# Side-chain recognition between a minibinder and a DUF5666 protein

The target is a bacterial DUF5666 domain-containing protein.

Target sequence: MTHSSAYRRFLWFLALLLLVSCGGHGSGTGSQPDDAVSLIGQVLSVEDMSPVDGGITITVRSDAGAEEILLFPSLFTYPPPDDETLRLYQIVRQLKPGDRIRATGQPAEEGLRLESLVILPPF

Starting binder sequence: SPIEIYIEIIIEAFREFYDRYLGEEEEEEEEESEEARRRRRRRRKRFRRRIERQRQYFEEYRTDELDELLDELDAA

Here is the predicted structure of the unmutated complex.
């Protein structure tokens, strides 16, 4: 049994903790926040096809009852994505069906292009 | 270093995708149609090509973990 993946996950958890503690006041996403769409809902599914096709697709049932699609871009780019995108990715990878979330993003043809994401406590 | 952090993230994404969709364990439990078999073959081809492209982008860095994935892909 190897421990190398546990070691790497531990390092990523430490980095995440530092980032969360620093992010309480900043708003600094999107050049026009009034174009952003907000939703609260429950994750129905997460499909990460970025290694073969494109990006990550998150299906959510909003509190209003509609199914919404959140879109997250492929990380497999050159040059690499910026730090904000990588930070958001670390939250996205934690998502599971059933999770309750608050998200914001920009409207796109096939869904909402994700800009922010918070996993809410369960009821 | 920022680039080394990114490489780590990409390697984890490759490993997770392989384990979920391309691992041999799932093949043993399900009967596959010819269409499903063809779809899986296309996924394996795209996955391999993506790994090879990312290795080219990381040319200054040794990525033994990507070599291991390619070996596992070829063995399956």
């Amino acid at each position: 049994m190897t421990h190398s993946s546990a070691y790497r996950r531990f390092l990523w958890f430490l980095a995440l903790l530092l980032l969360v503690s620093c992010g309480g006041h900043g708003s600094g996403t999107g050049s026009q926040p009034d174009d952003a769409v907000s939703l609260i809902g429950q994750v129905l599914s997460v499909e990460d096809m970025s290694p073969v096709d494109g990006g990550i697709t998150i299906t959510v049932r909003s509190d209003a009852g509609a199914e919404e699609i959140l879109l997250f871009p492929s990380l497999f780019t050159y040059p690499p994505p910026d730090d904000e995108t990588l930070r958001l990715y670390q939250i996205v990878r934690q998502l599971k069906p059933g999770d309750r979330i608050r998200a914001t993003g920009q409207p796109a043809e096939e869904g909402l292009r994700l800009e922010s994401l918070v996993i809410l406590p369960p009821f | 270093s920022p680039i080394e952090i990114y490489i780590e993230i990409i390697i984890e994404a490759f490993r997770e995708f392989y384990d979920r969709y391309l691992g041999e364990e799932e093949e043993e439990e399900e009967e596959e149609s010819e269409e499903a078999r063809r779809r899986r073959r296309r996924r394996r081809k795209r996955f391999r090509r993506r790994i090879e492209r990312q290795r080219q982008y990381f040319e200054e860095y040794r990525t033994d973990e990507l070599d291991e994935l390619l070996d596992e892909l070829d063995a399956a």

Nothing here is measured experimentally: all structures and binding effects are computational predictions.

## The binder's first and third helices

The first candidate combines I3->R, F17->V and Y21->A, and its interface with the target is predicted to bind far worse than the starting design's. Binder F17 originally rests on target M49, P51 and V52, Y21 on M49, and I3 grazes P80. The variant has no reliable pose. Shrinking two rings plausibly strips cover from a hydrophobic loop, though the substitutions cannot be judged separately.

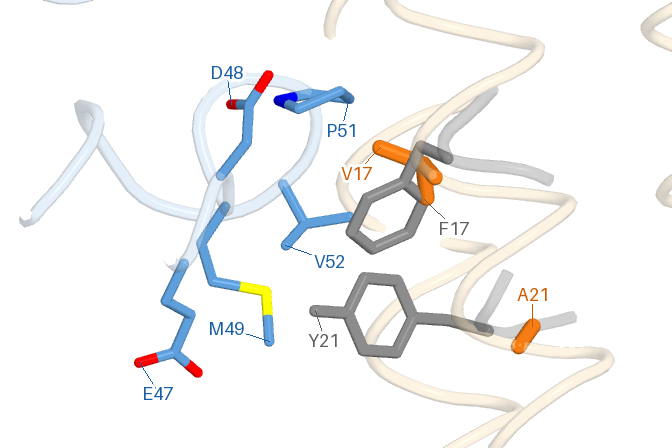
F17->V and Y21->A overlaid on the earlier pose near target M49, P51 and V52, with old side chains gray, new ones orange and target residues blue. In every panel, a dashed line is a polar contact in that particular model; the text goes by what most predictions agree on, which may be fewer bonds.

Against the running best, still the starting design, E34->A likely ties on predicted binding. Neither side chain keeps a contact with the target, and small rearrangements at binder R43 and R50 bring no evident benefit. The substitution is not kept.

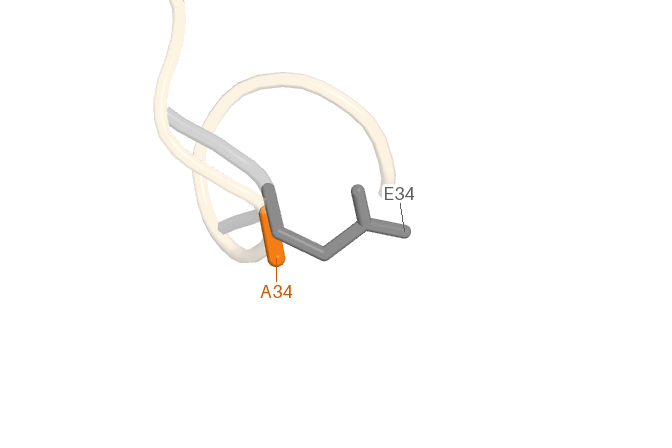
E34->A, with the old binder overlaid on the new pose and no target residue close enough to draw.

With Y6->L and Q54->M, the binder is expected to bind the target far less avidly. Binder Y6 hydrogen-bonds to the backbone of target L75 and T77 while lying against P80, P81 and L86, and binder Q54 touches F76. The variant cannot be placed with confidence. Leucine lacks both the ring and the hydroxyl, a plausible cause, although Q54->M may contribute.

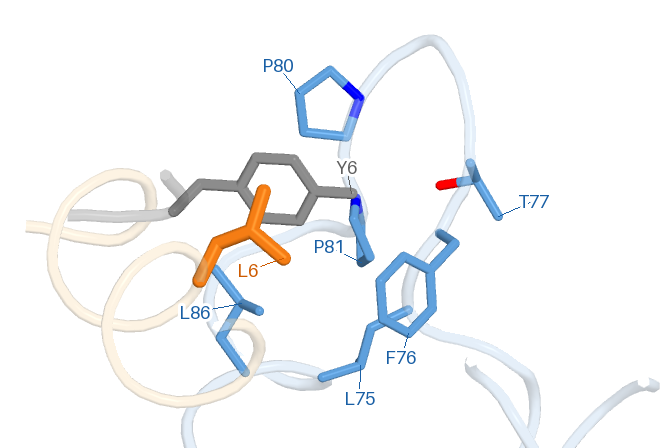
Y6->L overlaid on the earlier pose, near target L75, T77, P80, P81 and L86.

## Around the target's Y89 helix

For the I9->L and R43->T variant, the interface is predicted to bind better. Binder L9 keeps the contact with target Y89 and adds Q90, perhaps because leucine branches farther from the backbone. Binder T43 gives up target M49 and only brushes V52, while the salt bridge to target D53 passes from binder R46 to R50. The pair becomes the running best.

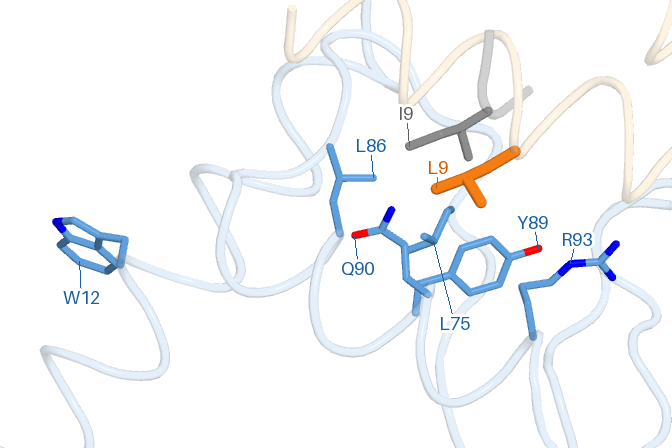
I9->L among target L75, L86, Y89, Q90 and R93.

Against the running best, L9->F with I10->V likely loses on computed binding. Binder F9 adds target R93 to Y89 and Q90, and V10 still meets target F76, so the contacts do not explain the loss.

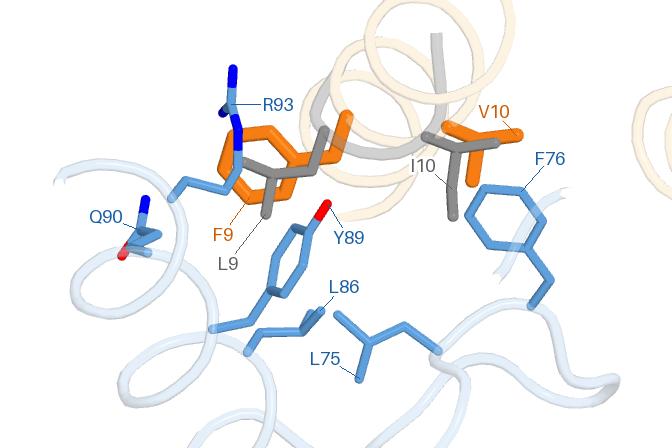
L9->F and I10->V beside target F76, Y89, Q90 and R93.

With A13->T, the binder is expected to bind much as before. Threonine retains alanine's contact with target F76, reaches P51 and hydrogen-bonds to Y89 and R93. These bonds may only repay the cost of taking polar groups out of water. Binder A13 stays.

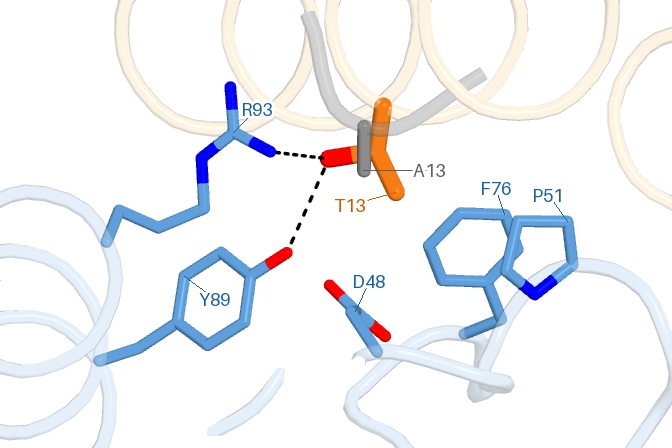
A13->T near target P51, F76, Y89 and R93.

## The target's loops and their margins

For the R50->N variant, the interface is predicted to bind better. Binder R50 lies against target P51 and F76, bonds to the F76 backbone and forms a salt bridge with D53. The shorter N50 stays on target P51 and hydrogen-bonds to its backbone and to D53, while binder R49 takes up the salt bridge. A compact amide seems to suit this loop, and this lone substitution is carried forward.

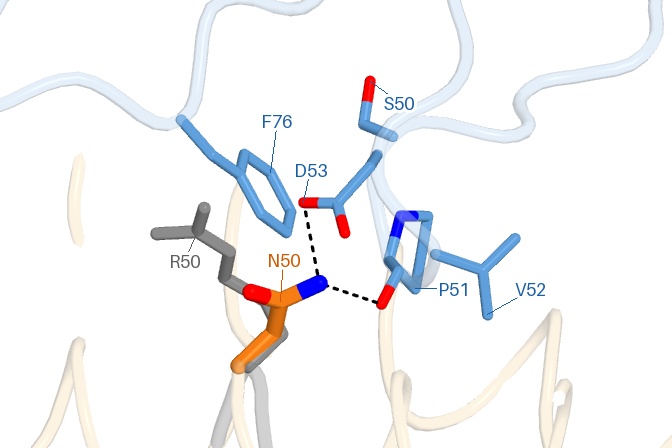
R50->N beside target P51, D53 and F76.

Against the running best, P2->F with Y21->W likely loses heavily on modelled binding. Binder F2 sits more fully on target D83 and L86 than proline does, but W21 barely reaches target E47, to which Y21 hydrogen-bonds. Losing that hydroxyl may matter, though the contacts hardly account for so large a drop.

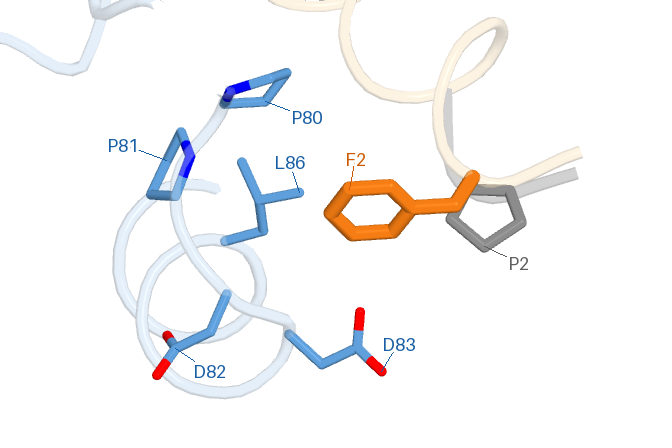
P2->F near target D83 and L86, with the old binder overlaid on the new pose.

With E16->D, R40->Y and Y57->R, the binder is predicted to bind more avidly. Binder D16 preserves the salt bridge to target R93, and position 40 stays out of contact. Binder R57 trades tyrosine's packing on target Y78 for a hydrogen bond to the T77 backbone. Elsewhere, binder E12 pairs with target R93 and R20 bonds to the V46 backbone. All three substitutions enter the running best, their separate shares unknown.

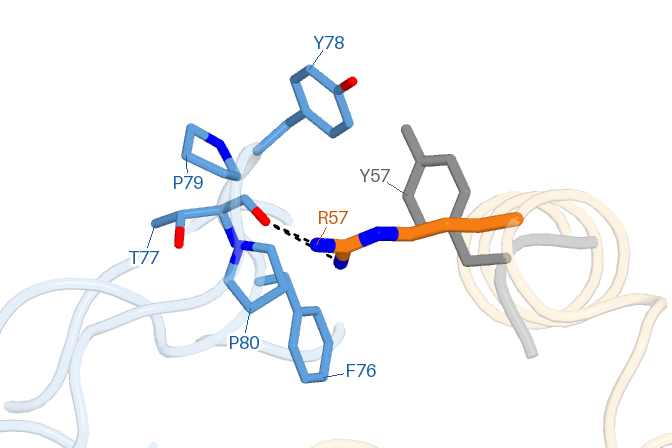
Y57->R beside target T77 and Y78.

For the T43->Y and R46->K variant, the interface is predicted to bind better. Binder Y43 covers target M49 and V52, where threonine only skims V52. Binder K46 stays on target V52 but gives up arginine's salt bridge to D53. Farther off, binder I3 gains target P80, and I5 gains L86 and Q90. Broader hydrophobic cover plausibly outweighs the lost contacts, and both substitutions are kept.

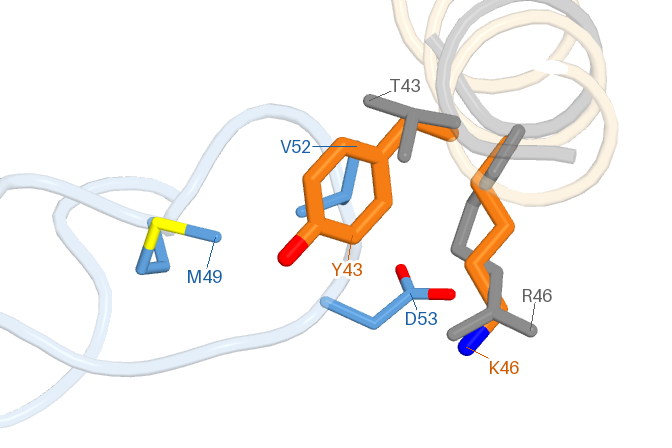
T43->Y and R46->K against target M49, V52 and D53.

## The face of binder helix 1 and its neighbors

Against the running best, A13->N with F14->L likely loses on predicted binding. Binder N13 hydrogen-bonds to target D48 and Y89, where alanine makes only glancing contacts, and L14 keeps phenylalanine's partners, target P51 and F76. However, binder I3 and I5 lose their packing. The smaller leucine or the enclosed amide may seat the helix less well.

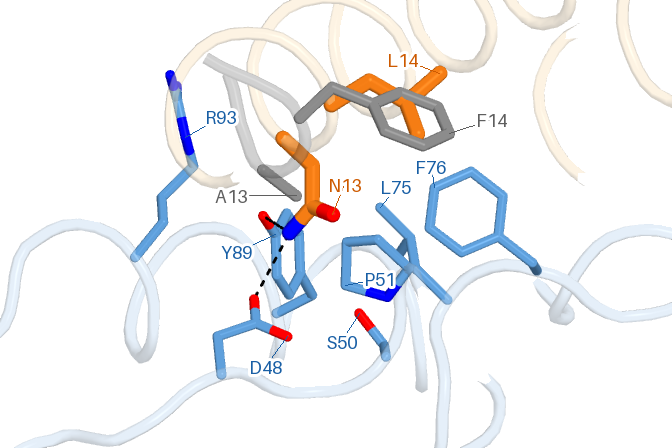
A13->N and F14->L among target D48, P51, F76 and Y89.

With F17->Y, R20->K and R49->N, the binder is predicted to bind less avidly. Binder Y17 retains target M49, P51 and V52, but K20 loses the bond to the V46 backbone and N49 the salt bridge to D53. Binder R53 replaces that bridge, while I3 and I5 again disengage. The lost arginine contacts are plausible causes, though neither is isolated.

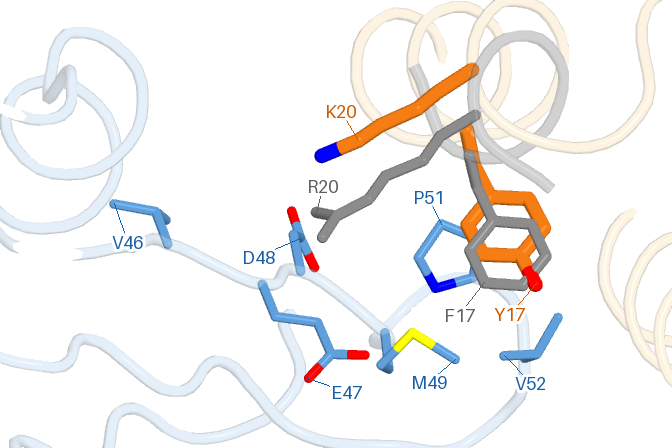
F17->Y and R20->K near target V46, M49, P51 and V52.

For the P2->R and L9->R variant, the interface is predicted to bind worse. Binder R2 gains a salt bridge to target D83. Yet L9 by now touches target L75, Y89, Q90 and R93, and R9 keeps only Y89 and Q90. A positive charge probably sits poorly in this partly hydrophobic site next to target R93.

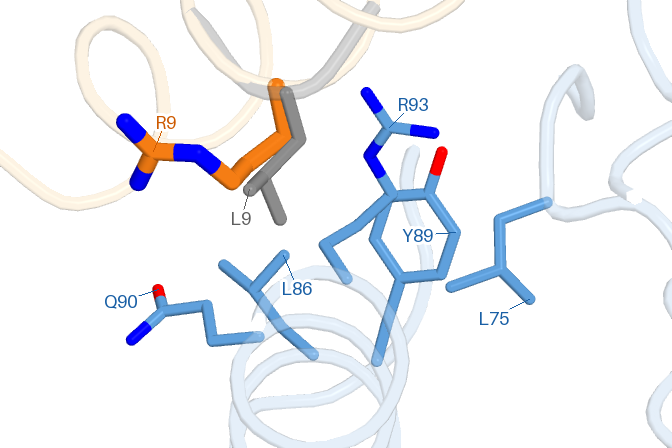
L9->R among target L75, Y89, Q90 and R93.

Against the running best, the combination of I5->M, L9->W and R57->M likely loses heavily on computed binding. Binder M5 leaves target L86 and Q90, W9 exchanges L75 for L86, and M57 keeps Y78 but cannot bond to the T77 backbone. Binder Y6 also loses a hydrogen bond to target T77, suggesting that the bulky indole may displace the helix.

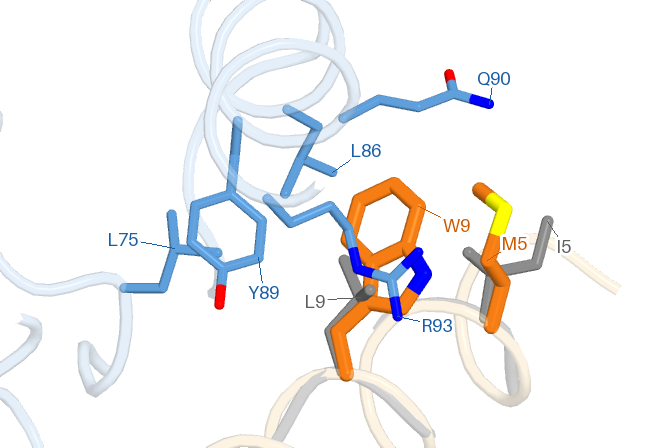
L9->W and I5->M near target L75, L86 and Q90, with the old binder overlaid on the new pose.

With I10->Q and R57->P, the binder is expected to bind far less avidly. Binder Q10 keeps target F76 but loses L75. Binder P57 keeps target Y78 but loses the T77 backbone bond, and Q54 no longer bonds to Y78. A polar group on a hydrophobic patch and a proline within a helix could each be costly.

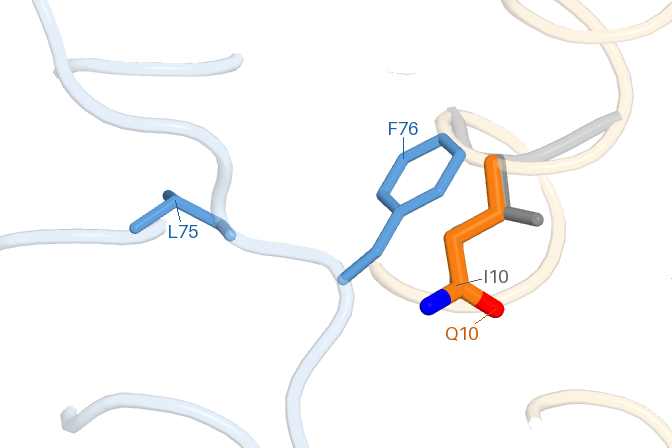
I10->Q beside target L75 and F76.

For the L9->F and N50->S variant, the interface is predicted to bind far worse. Binder F9 gains target L86 but loses L75 and R93. Binder S50 keeps the bond to the target P51 backbone but neither packs there nor reaches D53. Both candidates carrying F9 fare poorly, which hints at excess bulk, although each has a second substitution.

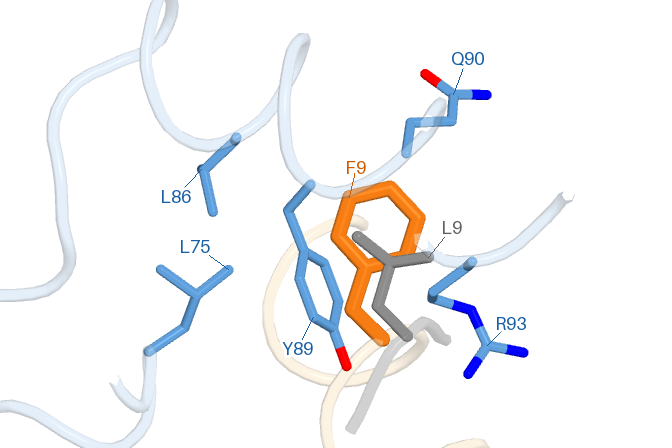
L9->F among target L75, L86, Y89 and R93.

Against the running best, I5->F with Y43->I likely loses on modelled binding. Binder F5 keeps target Q90 but loses L86, while I43 leaves M49 and scarcely meets V52. The pose also shifts. Isoleucine, like threonine, appears too short to cover this loop.

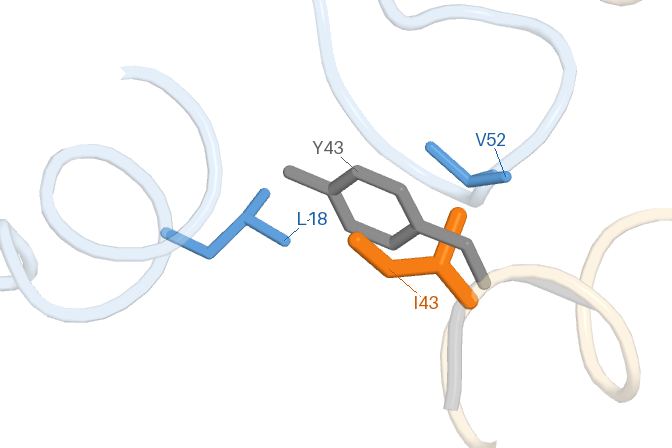
Y43->I near target V52, with the old binder overlaid on the new pose.

## What the target asks of a binder

The best design overall is the candidate that introduces T43->Y and R46->K. Relative to the start it carries I9->L, E16->D, R40->Y, R43->Y, R46->K, R50->N and Y57->R, and it is predicted to bind far better, with a confidently modelled interface.

Final binder sequence: SPIEIYIELIIEAFRDFYDRYLGEEEEEEEEESEEARRRYRRYRKKFRRNIERQRQRFEEYRTDELDELLDELDAA

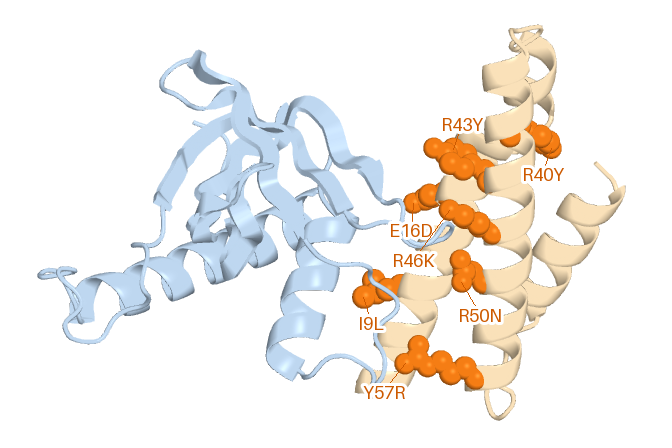
The final complex, with the target pale blue, the binder pale orange and side chains that differ from the start as orange spheres.

The predictions favor aromatic cover of the target's M49, P51, V52 and F76 by binder F14, F17, Y21 and Y43, and a tyrosine at binder position 6 that both packs and bonds to the target backbone at L75 and T77. Medium aliphatic side chains suit binder positions 5, 9 and 10, facing target L75, F76, L86 and Y89.

Around this core, they favor polar side chains of suitable reach: binder N50 at target P51 and D53, R49 at D53, D16 at R93, and R20 and R57 at the backbone of V46 and T77. Only N50 among these is supported by a single substitution.

The predictions discourage shrinking the aromatic residues, placing bulk or charge at binder position 9, a polar group at 10 or proline at 57, though each inference rests on combined substitutions. Extra hydrogen bonds alone, as at binder position 13, bring no predicted gain.